Mutating an antibody Fv against a bacterial transporter substrate-binding protein

The target is a bacterial transporter substrate-binding domain-containing protein, possibly just one domain of it: YYSNKLQFIAPKATKDFKTDAAYLKGKVSGAQRATLAGTYLEDKLPETEAKLYDTQENAYLDLTSGRLDGMLADKYVQYEWLKSKDGSAYEFKGD

The starting antibody Fv, numbered sequentially along its heavy and light chains: VH: QVQLQQPGAELVMPGASVKLSCKASGYDFLDYFMHWVKQRPGEGLEWIGEIHPDKGYINDNQKFKGKATLTVDKSSSTAYMQLSSLTSEDSAVYYCARDGVTDGINPGLAYWGQGTSVTVSS VL: DIQMTQSPSSLSASLGGKVTITCKASQDIYKRLAWYQHKPGKGPRLLIHYASKLQPGIPSRFSGSGSGRDYSFSISNLEPVDIATYYCLQVLSPYTFGAGTKLELK

Backbone model:
């Protein structure tokens, strides 16, 4: 298993979604505020449009509304959400 | 087939409140934001706010704080907007609209009610 | 909040002609832009989403383009049924309409 590792999710329909800085430039990327994921977007991916949310659930709500191109969070948290009904159209992207 | 049903008209007195309804059918009501939009006679469209029916998350236009209150009834798949302290400026058509375009993944208000015409009588 | 500046506020054009309407956002909206047609007595009709993606059932004489802050919407081969008011809507959040463009035929 992958403890403390961050990973992107995005729609299954976006088959060419990549997680490198060149691809994410000009994309709208979500994360929870004041988490490792939120800090990573701000510090290491400054060319992405980072949208930061007070709760993880609010980030998922905007992802499923199509306002985000993808979102970053702890892989374990993402895995549990992807198993839910709301996450069925989404998948991990990148490594 | 997605349908949003609104009453056609409301006649209300100044200073009163009115609660407008929007009954949804043809999709899972809990999965999509519901939006409200105002149009005064001869004026453009104005976004009031949105509510997520499952989680109750609300995002709204600052202009309408204290004027419009968004709620839902999950059991009847109905969204509500209450307008308080009515004045003549509140006389308008009010639309509900579901977020999400026909592909189900991109944002946009693709499904609209026919609107409720609110008239605040003097 | 993101302001949308829509131009022109009104226009008059000949049957069979072409018109172009623009919307400029106060910041980059990453193609989160939709175009609507609104006729009296009906709810608005979505024509285009994501700046350029035509909705199913909308004639191909409607088109949209743009990126960043600058977006355009065009109607070619104008027909009498195109008399309406047209709006852009930015959907990055919170949502903001342009002021509208009233189209009339000469």
């Amino acid at each position: 298993y992958y403890s403390n590792k961050l990973q992107f999710i995005a729609p299954k329909a976006t088959k060419d979604f990549k997680t490198d800085a060149a691809y994410l430039k000009g994309k709208v990327s979500g994360a929870q505020r004041a988490t490792l994921a939120g800090t990573y977007l701000e510090d290491k991916l400054p060319e992405t449009e980072a949208k930061l949310y007070d709760t993880q659930e609010n980030a998922y709500l905007d992802l499923t509304s199509g306002r985000l191109d993808g979102m970053l969070a702890d892989k374990y948290v993402q895995y549990e959400w992807l198993k839910s009904k709301d996450g069925s159209a989404y998948e991990f992207k990148g490594d | 087939q997605v349908q949003l049903q609104q009453p056609g008209a409301e006649l209300v007195m100044p200073g009163a409140s009115v609660k407008l309804s929007c009954k949804a059918s043809g999709y899972d009501f809990l999965d999509y934001f519901m939006h409200w939009v105002k149009q005064r006679p001869g004026e453009g469209l104005e976004w009031i706010g949105e509510i997520h029916p499952d989680k109750g998350y609300i995002n709204d236009n600052q202009k309408f704080k204290g004027k419009a209150t968004l709620t839902v009834d999950k059991s009847s798949s109905t969204a509500y907007m209450q307008l308080s302290s009515l004045t003549s400026e509140d006389s308008a058509v009010y639309y509900c609209a579901r977020d999400g375009v026909t592909d189900g993944i991109n944002p946009g208000l693709a499904y609209w009610g026919q609107g409720t015409s609110v008239t605040v009588s003097s | 909040d993101i302001q949308m500046t829509q131009s022109p506020s009104s226009l008059s054009a000949s049957l069979g002609g072409k018109v172009t309407i623009t919307c400029k956002a106060s910041q980059d909206i990453y193609k989160r832009l939709a175009w609507y047609q609104h006729k009296p007595g009906k709810g608005p009709r979505l024509l285009i989403h994501y700046a350029s993606k035509l909705q199913p059932g909308i004639p191909s004489r409607f088109s949209g383009s743009g990126s960043g802050r600058d977006y355009s919407f065009s109607i070619s081969n104008l027909e009498p049924v195109d008399i309406a008011t047209y709006y852009c809507l930015q959907v990055l959040s919170p949502y903001t309409f342009g002021a509208g463009t009233k189209l009339e035929l000469k």

Every structure and change in binding described here is a computed prediction, not a measurement.

1. Does heavy D99W + light Y30Q make a better binder than the starting design, our first template? Heavy Asp99 forms a salt bridge with target Arg67, while light Tyr30 lies against target Gly26, Val28 and Glu49 and hydrogen-bonds to that glutamate. No, it is predicted to bind far more poorly, and the template stays. No reliable pose emerges, so the cause is uncertain, but replacing an arginine's charge partner with a bulky ring could be costly.

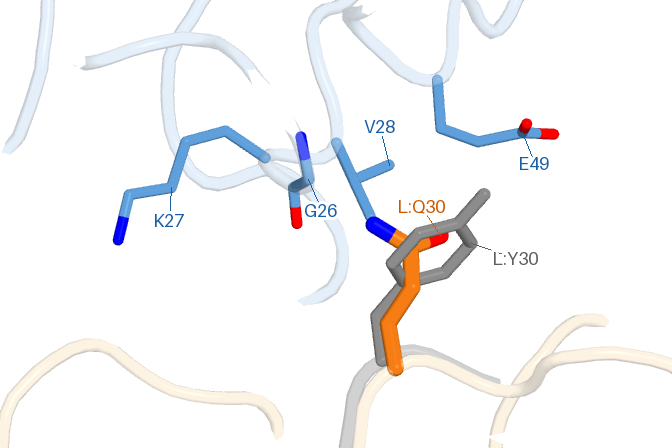
Light Y30Q, with the old side chain in gray, the new one in orange, and target Gly26, Val28 and Glu49 in blue. Dashes in these pictures mark polar contacts in a single prediction; the discussion ignores those that don't recur across predictions.

2. Will heavy F33L + light Y30S improve, impair or maintain binding? Heavy Phe33 rests on target Leu61, Ser65 and Arg67, and light Tyr30 covers target Gly26, Val28 and Glu49. The pair is predicted to impair it. Heavy Leu33 only grazes target Ser65 and Arg67, light Ser30 hydrogen-bonds to the backbone of target Gly26, and light Asp28 ends up near the like-charged target Glu49. Losing both rings probably sacrifices more packing than new hydrogen bonding repays.

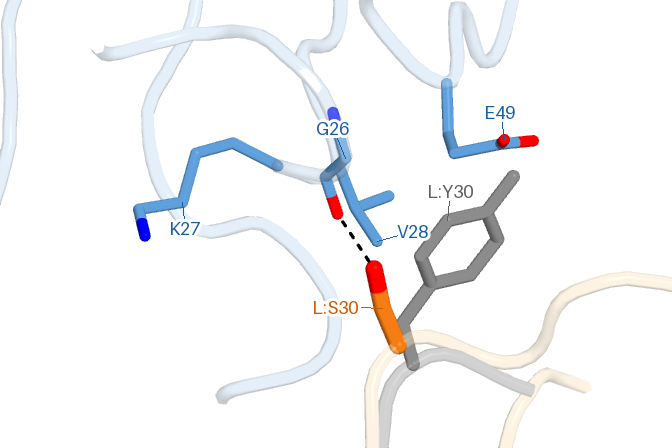
Light Y30S beside target Gly26, Lys27, Val28 and Glu49.

3. Does heavy I105T + light Y30R hurt binding? Heavy Ile105 brushes target Ser65 and Gly66, and light Tyr30 hydrogen-bonds to target Glu49. Yes, predicted binding suffers badly. An arginine near a glutamate looks attractive on paper, but the variant has no dependable placement on the target, leaving no contacts to explain the loss.

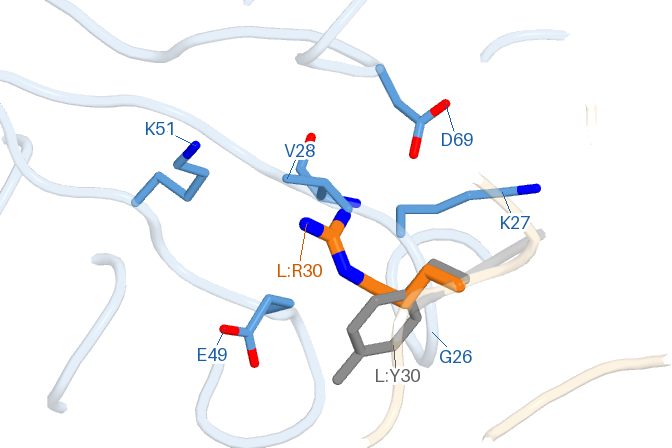
Light Y30R with target Lys27, Glu49, Lys51 and Asp69.

4. Is the heavy F33Y + D99Y version a better binder than the template? Both original residues meet target Arg67, heavy Phe33 through packing and heavy Asp99 through charge. No, it is expected to be much poorer. Its pose is unresolved, though the tyrosines may crowd that arginine while depriving it of a negative partner.

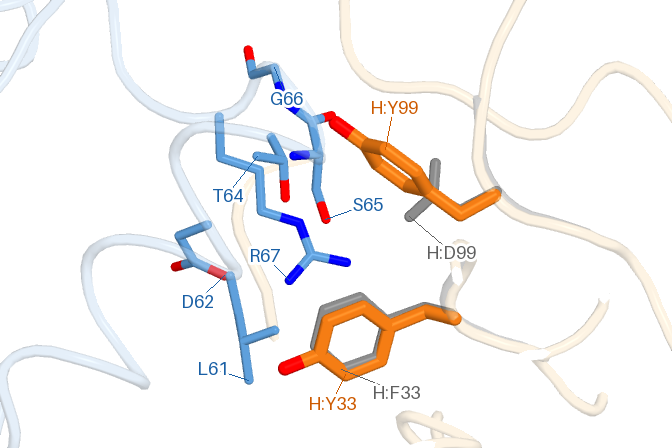
Heavy F33Y + D99Y with target Leu61, Ser65 and Arg67.

5. What does heavy I105K + N106L do to binding? In the third heavy-chain loop, Ile105 skims target Ser65 and Gly66, and Asn106 just reaches that serine. The pair is predicted to improve binding, and both mutations enter the template. The new side chains touch the same residues just as lightly, and light Tyr95 stops packing against target Arg67. These contacts do not explain the gain.

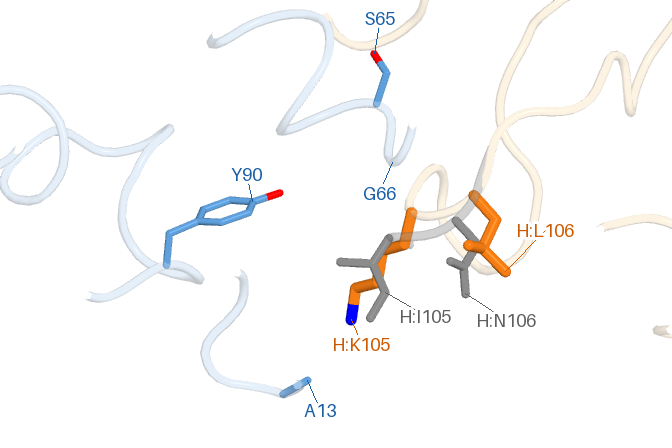
Heavy I105K + N106L near target Ala13, Ser65, Gly66 and Tyr90.

6. Would light Y30L + Y95P harm binding? Light Tyr30 packs against target Gly26, Val28 and Glu49, hydrogen-bonding to the last, and light Tyr95 hydrogen-bonds to target Arg67. No, it is predicted to help, and both mutations carry forward. Light Leu30 still packs against target Gly26 and Glu49, while light Pro95 makes no lasting contact. Both tyrosines' hydrogen bonds disappear, along with some packing on target Val28 and Arg67. Those bonds seem dispensable, but the source of the benefit is unclear.

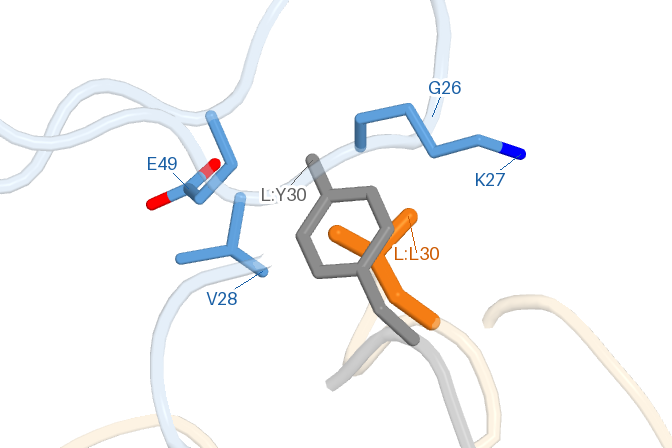
Light Y30L beside target Gly26, Val28 and Glu49.

7. Does heavy D99Q + V101I bind better than this template? Heavy Asp99 pairs with target Arg67, whereas heavy Val101 has no consistent partner. No, modelled binding is far poorer. Heavy Gln99 hydrogen-bonds to the backbone of target Ser65, and heavy Ile101 grazes target Thr64. A neutral amide is probably a poor substitute for the charged group that held the arginine.

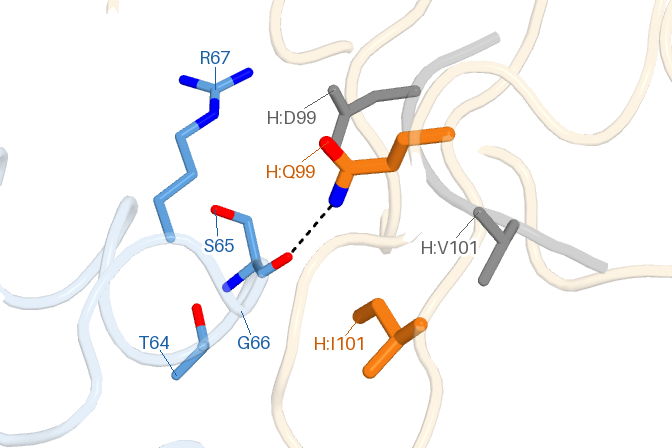
Heavy D99Q + V101I with target Thr64, Ser65 and Arg67.

8. Should heavy Y57R + D99Q strengthen, weaken or preserve binding? Heavy Tyr57 lies on target Asn58 and Leu61, and heavy Asp99 bridges to target Arg67. It is expected to weaken binding. Heavy Arg57 packs against target Leu61, hydrogen-bonds to the backbone of target Asn58 and forms a salt bridge with target Asp62, though it sits near the positive target Arg67. Heavy Gln99 again trades its salt bridge for a bond to the target Ser65 backbone. The drop is smaller than in step 7, so the new arginine may partly compensate.

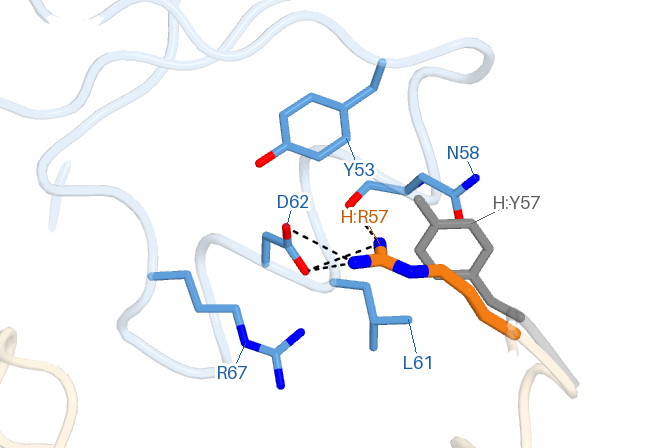
Heavy Y57R among target Asn58, Leu61, Asp62 and Arg67.

9. Does binding suffer with heavy D99N + light L92I? Heavy Asp99 pairs with target Arg67, while light Leu92 touches target Glu49 and hydrogen-bonds through its own backbone to target Lys51. Yes, the predicted loss is large, and no trustworthy pose results. Asparagine has nearly the shape of aspartate, which points to charge as the requirement at heavy position 99, although the light mutation may contribute.

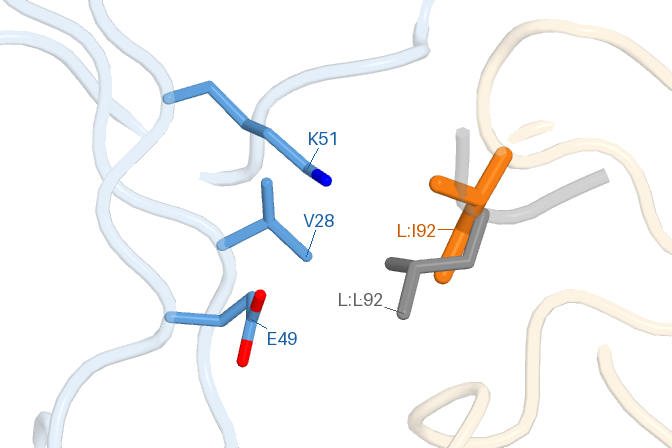
Light L92I with target Val28, Glu49 and Lys51.

10. Is heavy F33W + Y57S an improvement on the template? Heavy Phe33 now rests on target Ser65 and Arg67, and heavy Tyr57 on target Asn58 and Leu61. No, it is computed to be a far poorer binder, with no settled placement. Tryptophan may be too large for its space, or serine too small to cover the target leucine.

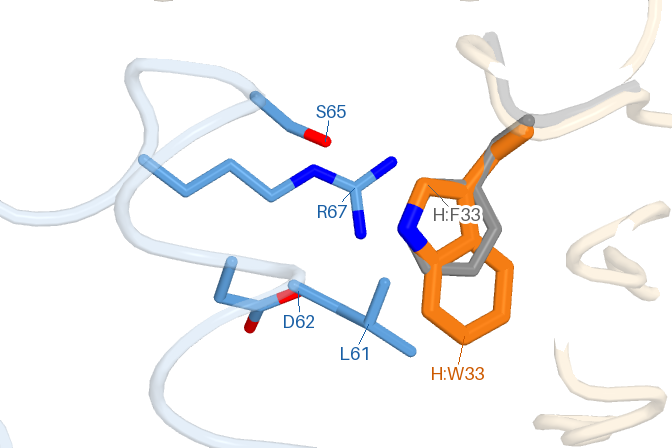
Heavy F33W with target Leu61, Asp62, Ser65 and Arg67.

11. How does binding respond to heavy E50K + light R32Q? Heavy Glu50 forms a salt bridge with target Arg67, as light Arg32 does with target Asp69. Binding is predicted to be severely impaired. The pose is uncertain, but the chemistry suggests why: lysine brings a positive charge toward an arginine, and glutamine cannot balance an aspartate's charge.

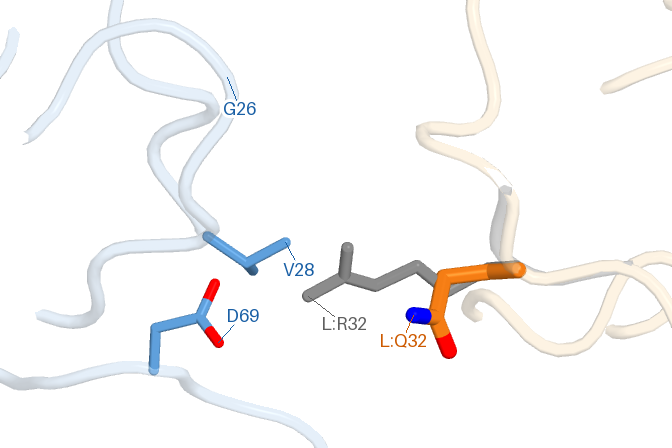
Light R32Q with target Gly26, Val28 and Asp69.

12. Is there a cost to heavy Y57A + light R32I? Heavy Tyr57 covers target Asn58 and Leu61, and light Arg32 pairs with target Asp69. Yes, predicted binding falls sharply, and no convincing complex forms. Alanine presumably gives up the ring's packing, while isoleucine offers the aspartate only hydrocarbon. The two effects cannot be separated here.

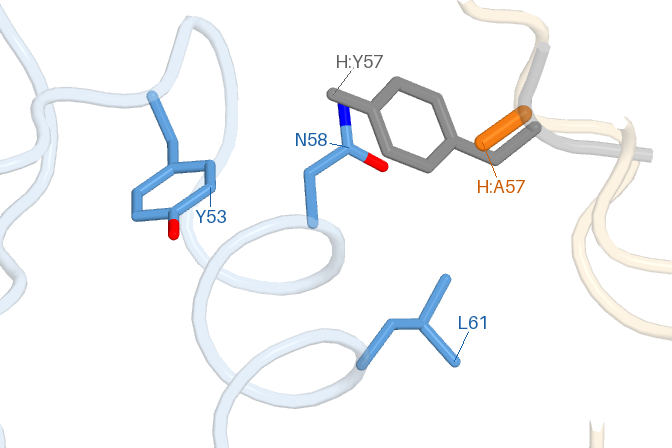
Heavy Y57A with target Tyr53, Asn58 and Leu61.

13. Does heavy P107L + light L30F beat the template? Heavy Pro107 sits against target Gly66, and light Leu30 against target Gly26 and Glu49. No, it is predicted to be a poorer binder. Light Phe30 keeps the same partners. Heavy Leu107 loses steady contact, but heavy Leu106 gains packing and a backbone hydrogen bond with target Gly66, and heavy Asp103 reaches target Ala13. Nothing in these contacts clearly accounts for the decline.

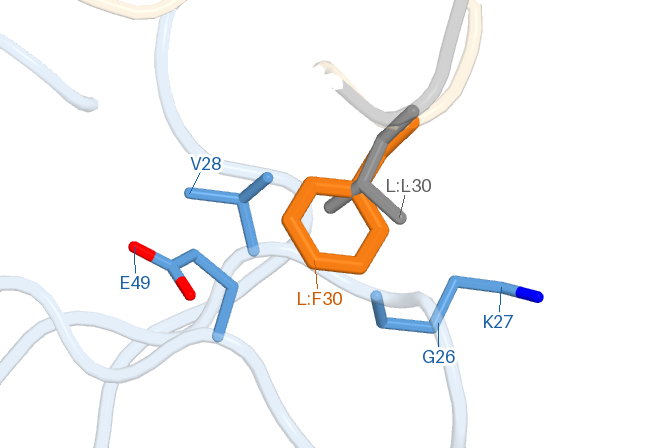
Light L30F beside target Gly26, Val28 and Glu49.

14. Will light Q27Y + R32M raise, lower or maintain affinity? Light Gln27 only brushes target Glu49, while light Arg32 bridges to target Asp69. It is expected to lower affinity a great deal, leaving the pose undetermined. Methionine keeps much of arginine's length without its charge, so the missing salt bridge is a plausible cause.

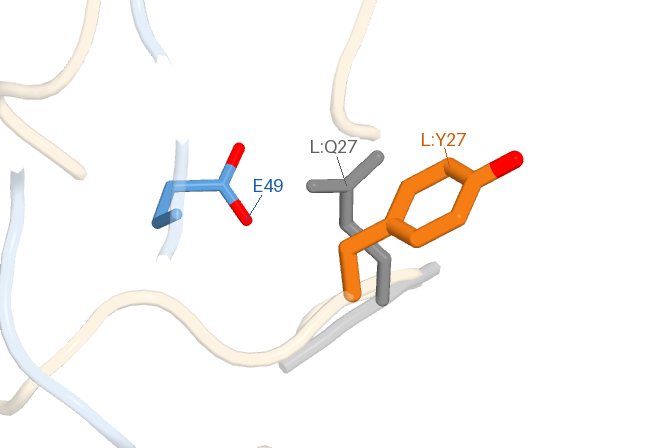
Light Q27Y with target Glu49.

15. Does heavy V101I + P107I damage binding? Heavy Val101 has no regular contact, and heavy Pro107 rests on target Gly66. No, the prediction is essentially neutral, and the template is kept. Heavy Ile101 packs against target Ser65. Heavy Ile107 lacks a steady partner, but heavy Leu106 takes over at target Gly66 with packing and a backbone hydrogen bond. The gains and losses may simply cancel.

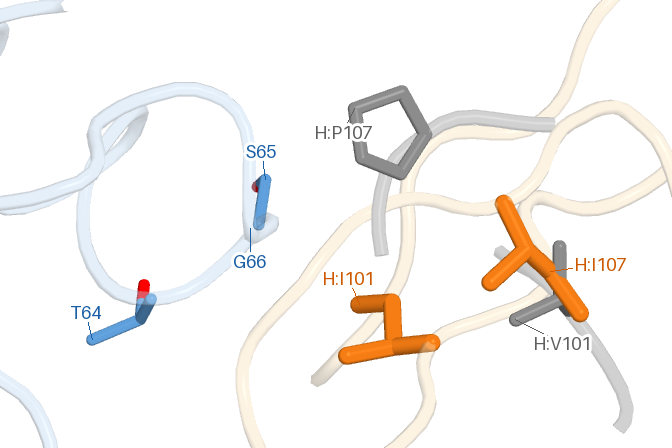
Heavy V101I + P107I with target Thr64, Ser65 and Gly66.

16. Is the heavy Y57R + P107L version a better binder than the template? Heavy Tyr57 lies on target Asn58 and Leu61, and heavy Pro107 on target Gly66. Yes, it is predicted to bind better and becomes the template. Heavy Arg57 hydrogen-bonds to the side chain and backbone of target Asn58, packs against target Leu61 and pairs with target Asp62, despite the nearby target Arg67. Heavy Leu107 has no steady contact, but heavy Val101 and Asp103 now meet target Ser65 and Ala13, respectively, and heavy Lys55 bridges to target Asp86. Unlike in step 8, heavy Asp99 is intact, which may let the arginine's contacts pay off, though neither mutation is tested alone.

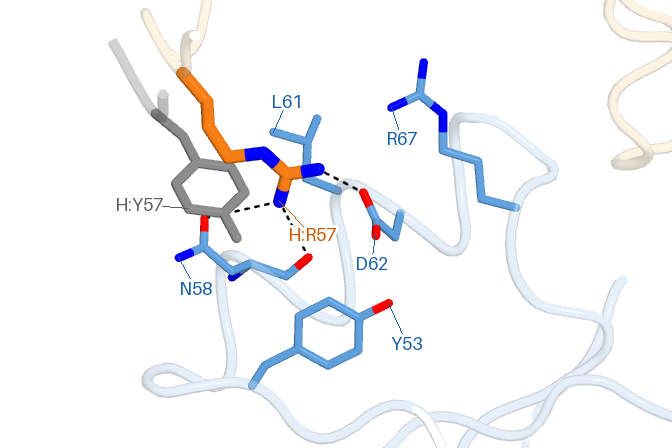
Heavy Y57R among target Tyr53, Asn58, Leu61, Asp62 and Arg67.

17. What is the effect of heavy D103M + light R32W? Heavy Asp103 touches target Ala13, and light Arg32 pairs with target Asp69. It is predicted to impair binding greatly, and the variant cannot be placed reliably. Glutamine, isoleucine, methionine and tryptophan at light position 32 all accompany large predicted losses. That suggests the positive charge matters, although each comes with a second mutation.

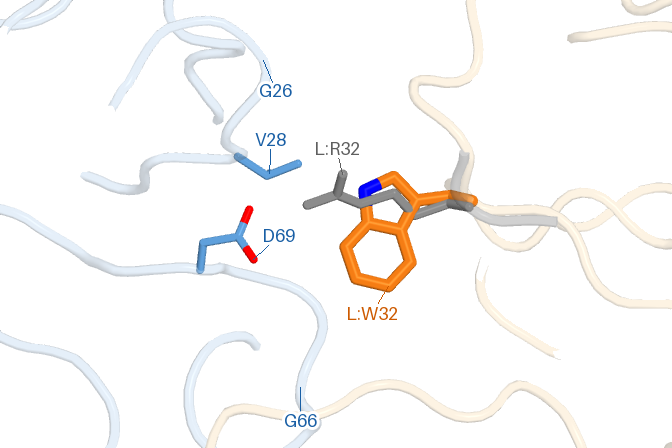
Light R32W with target Gly26, Val28, Gly66 and Asp69.

18. Would heavy P53A + V101I hurt binding? Heavy Pro53 makes no sustained contact, and heavy Val101 lies against target Ser65. No, modelled binding is about the same, so the template stands. Heavy Ala53 remains without a partner, and heavy Ile101 keeps the serine contact. Light Arg32 gains a hydrogen bond to the backbone of target Gly26, while heavy Lys55 loses its bridge to target Asp86, possibly an even trade.

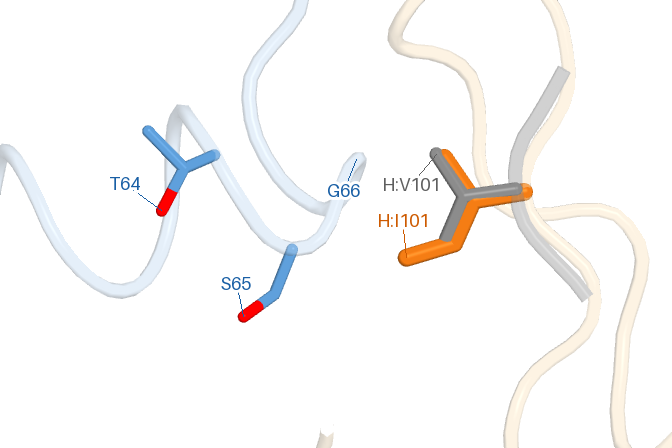
Heavy V101I beside target Thr64, Ser65 and Gly66.

The best design is the template from step 16, predicted to bind far better than the start. It carries heavy Y57R + I105K + N106L + P107L and light Y30L + Y95P: VH: QVQLQQPGAELVMPGASVKLSCKASGYDFLDYFMHWVKQRPGEGLEWIGEIHPDKGRINDNQKFKGKATLTVDKSSSTAYMQLSSLTSEDSAVYYCARDGVTDGKLLGLAYWGQGTSVTVSS VL: DIQMTQSPSSLSASLGGKVTITCKASQDILKRLAWYQHKPGKGPRLLIHYASKLQPGIPSRFSGSGSGRDYSFSISNLEPVDIATYYCLQVLSPPTFGAGTKLELK

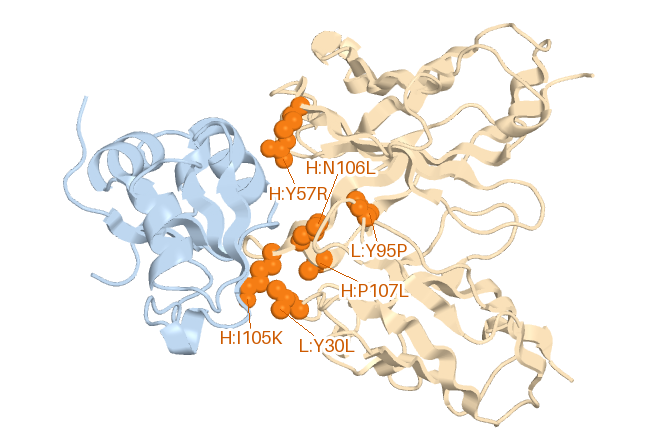
The final complex, with the target in pale blue, the binder in pale orange and the side chains that differ from the start as orange spheres.

Against this target, the predictions favor matched charges above all: heavy Glu50 and Asp99 around target Arg67, and light Arg32 opposite target Asp69. The evidence is broadest for heavy Asp99 and light Arg32, where every variant that removes the charge fares worse. The best design also pairs heavy Lys55 with target Glu57 and Asp86, and uses a long, positive side chain at heavy position 57 to reach target Asp62 while still covering target Leu61.

Around those charges, the predictions favor moderately sized packing residues: heavy Phe33 on target Leu61, Ser65 and Arg67, the unmutated heavy His52 on target Leu61, and light Leu30 on target Gly26 and Glu49. Backbone hydrogen bonds link heavy Leu106 to target Gly66 and light Leu92 to target Lys51. Heavy positions 101 and 105 to 107 appear to leave the most room for variation. The changes to avoid are neutralizing or reversing the central charges and, more tentatively, replacing heavy Phe33, shrinking heavy position 57, or putting glutamine, serine or arginine at light position 30.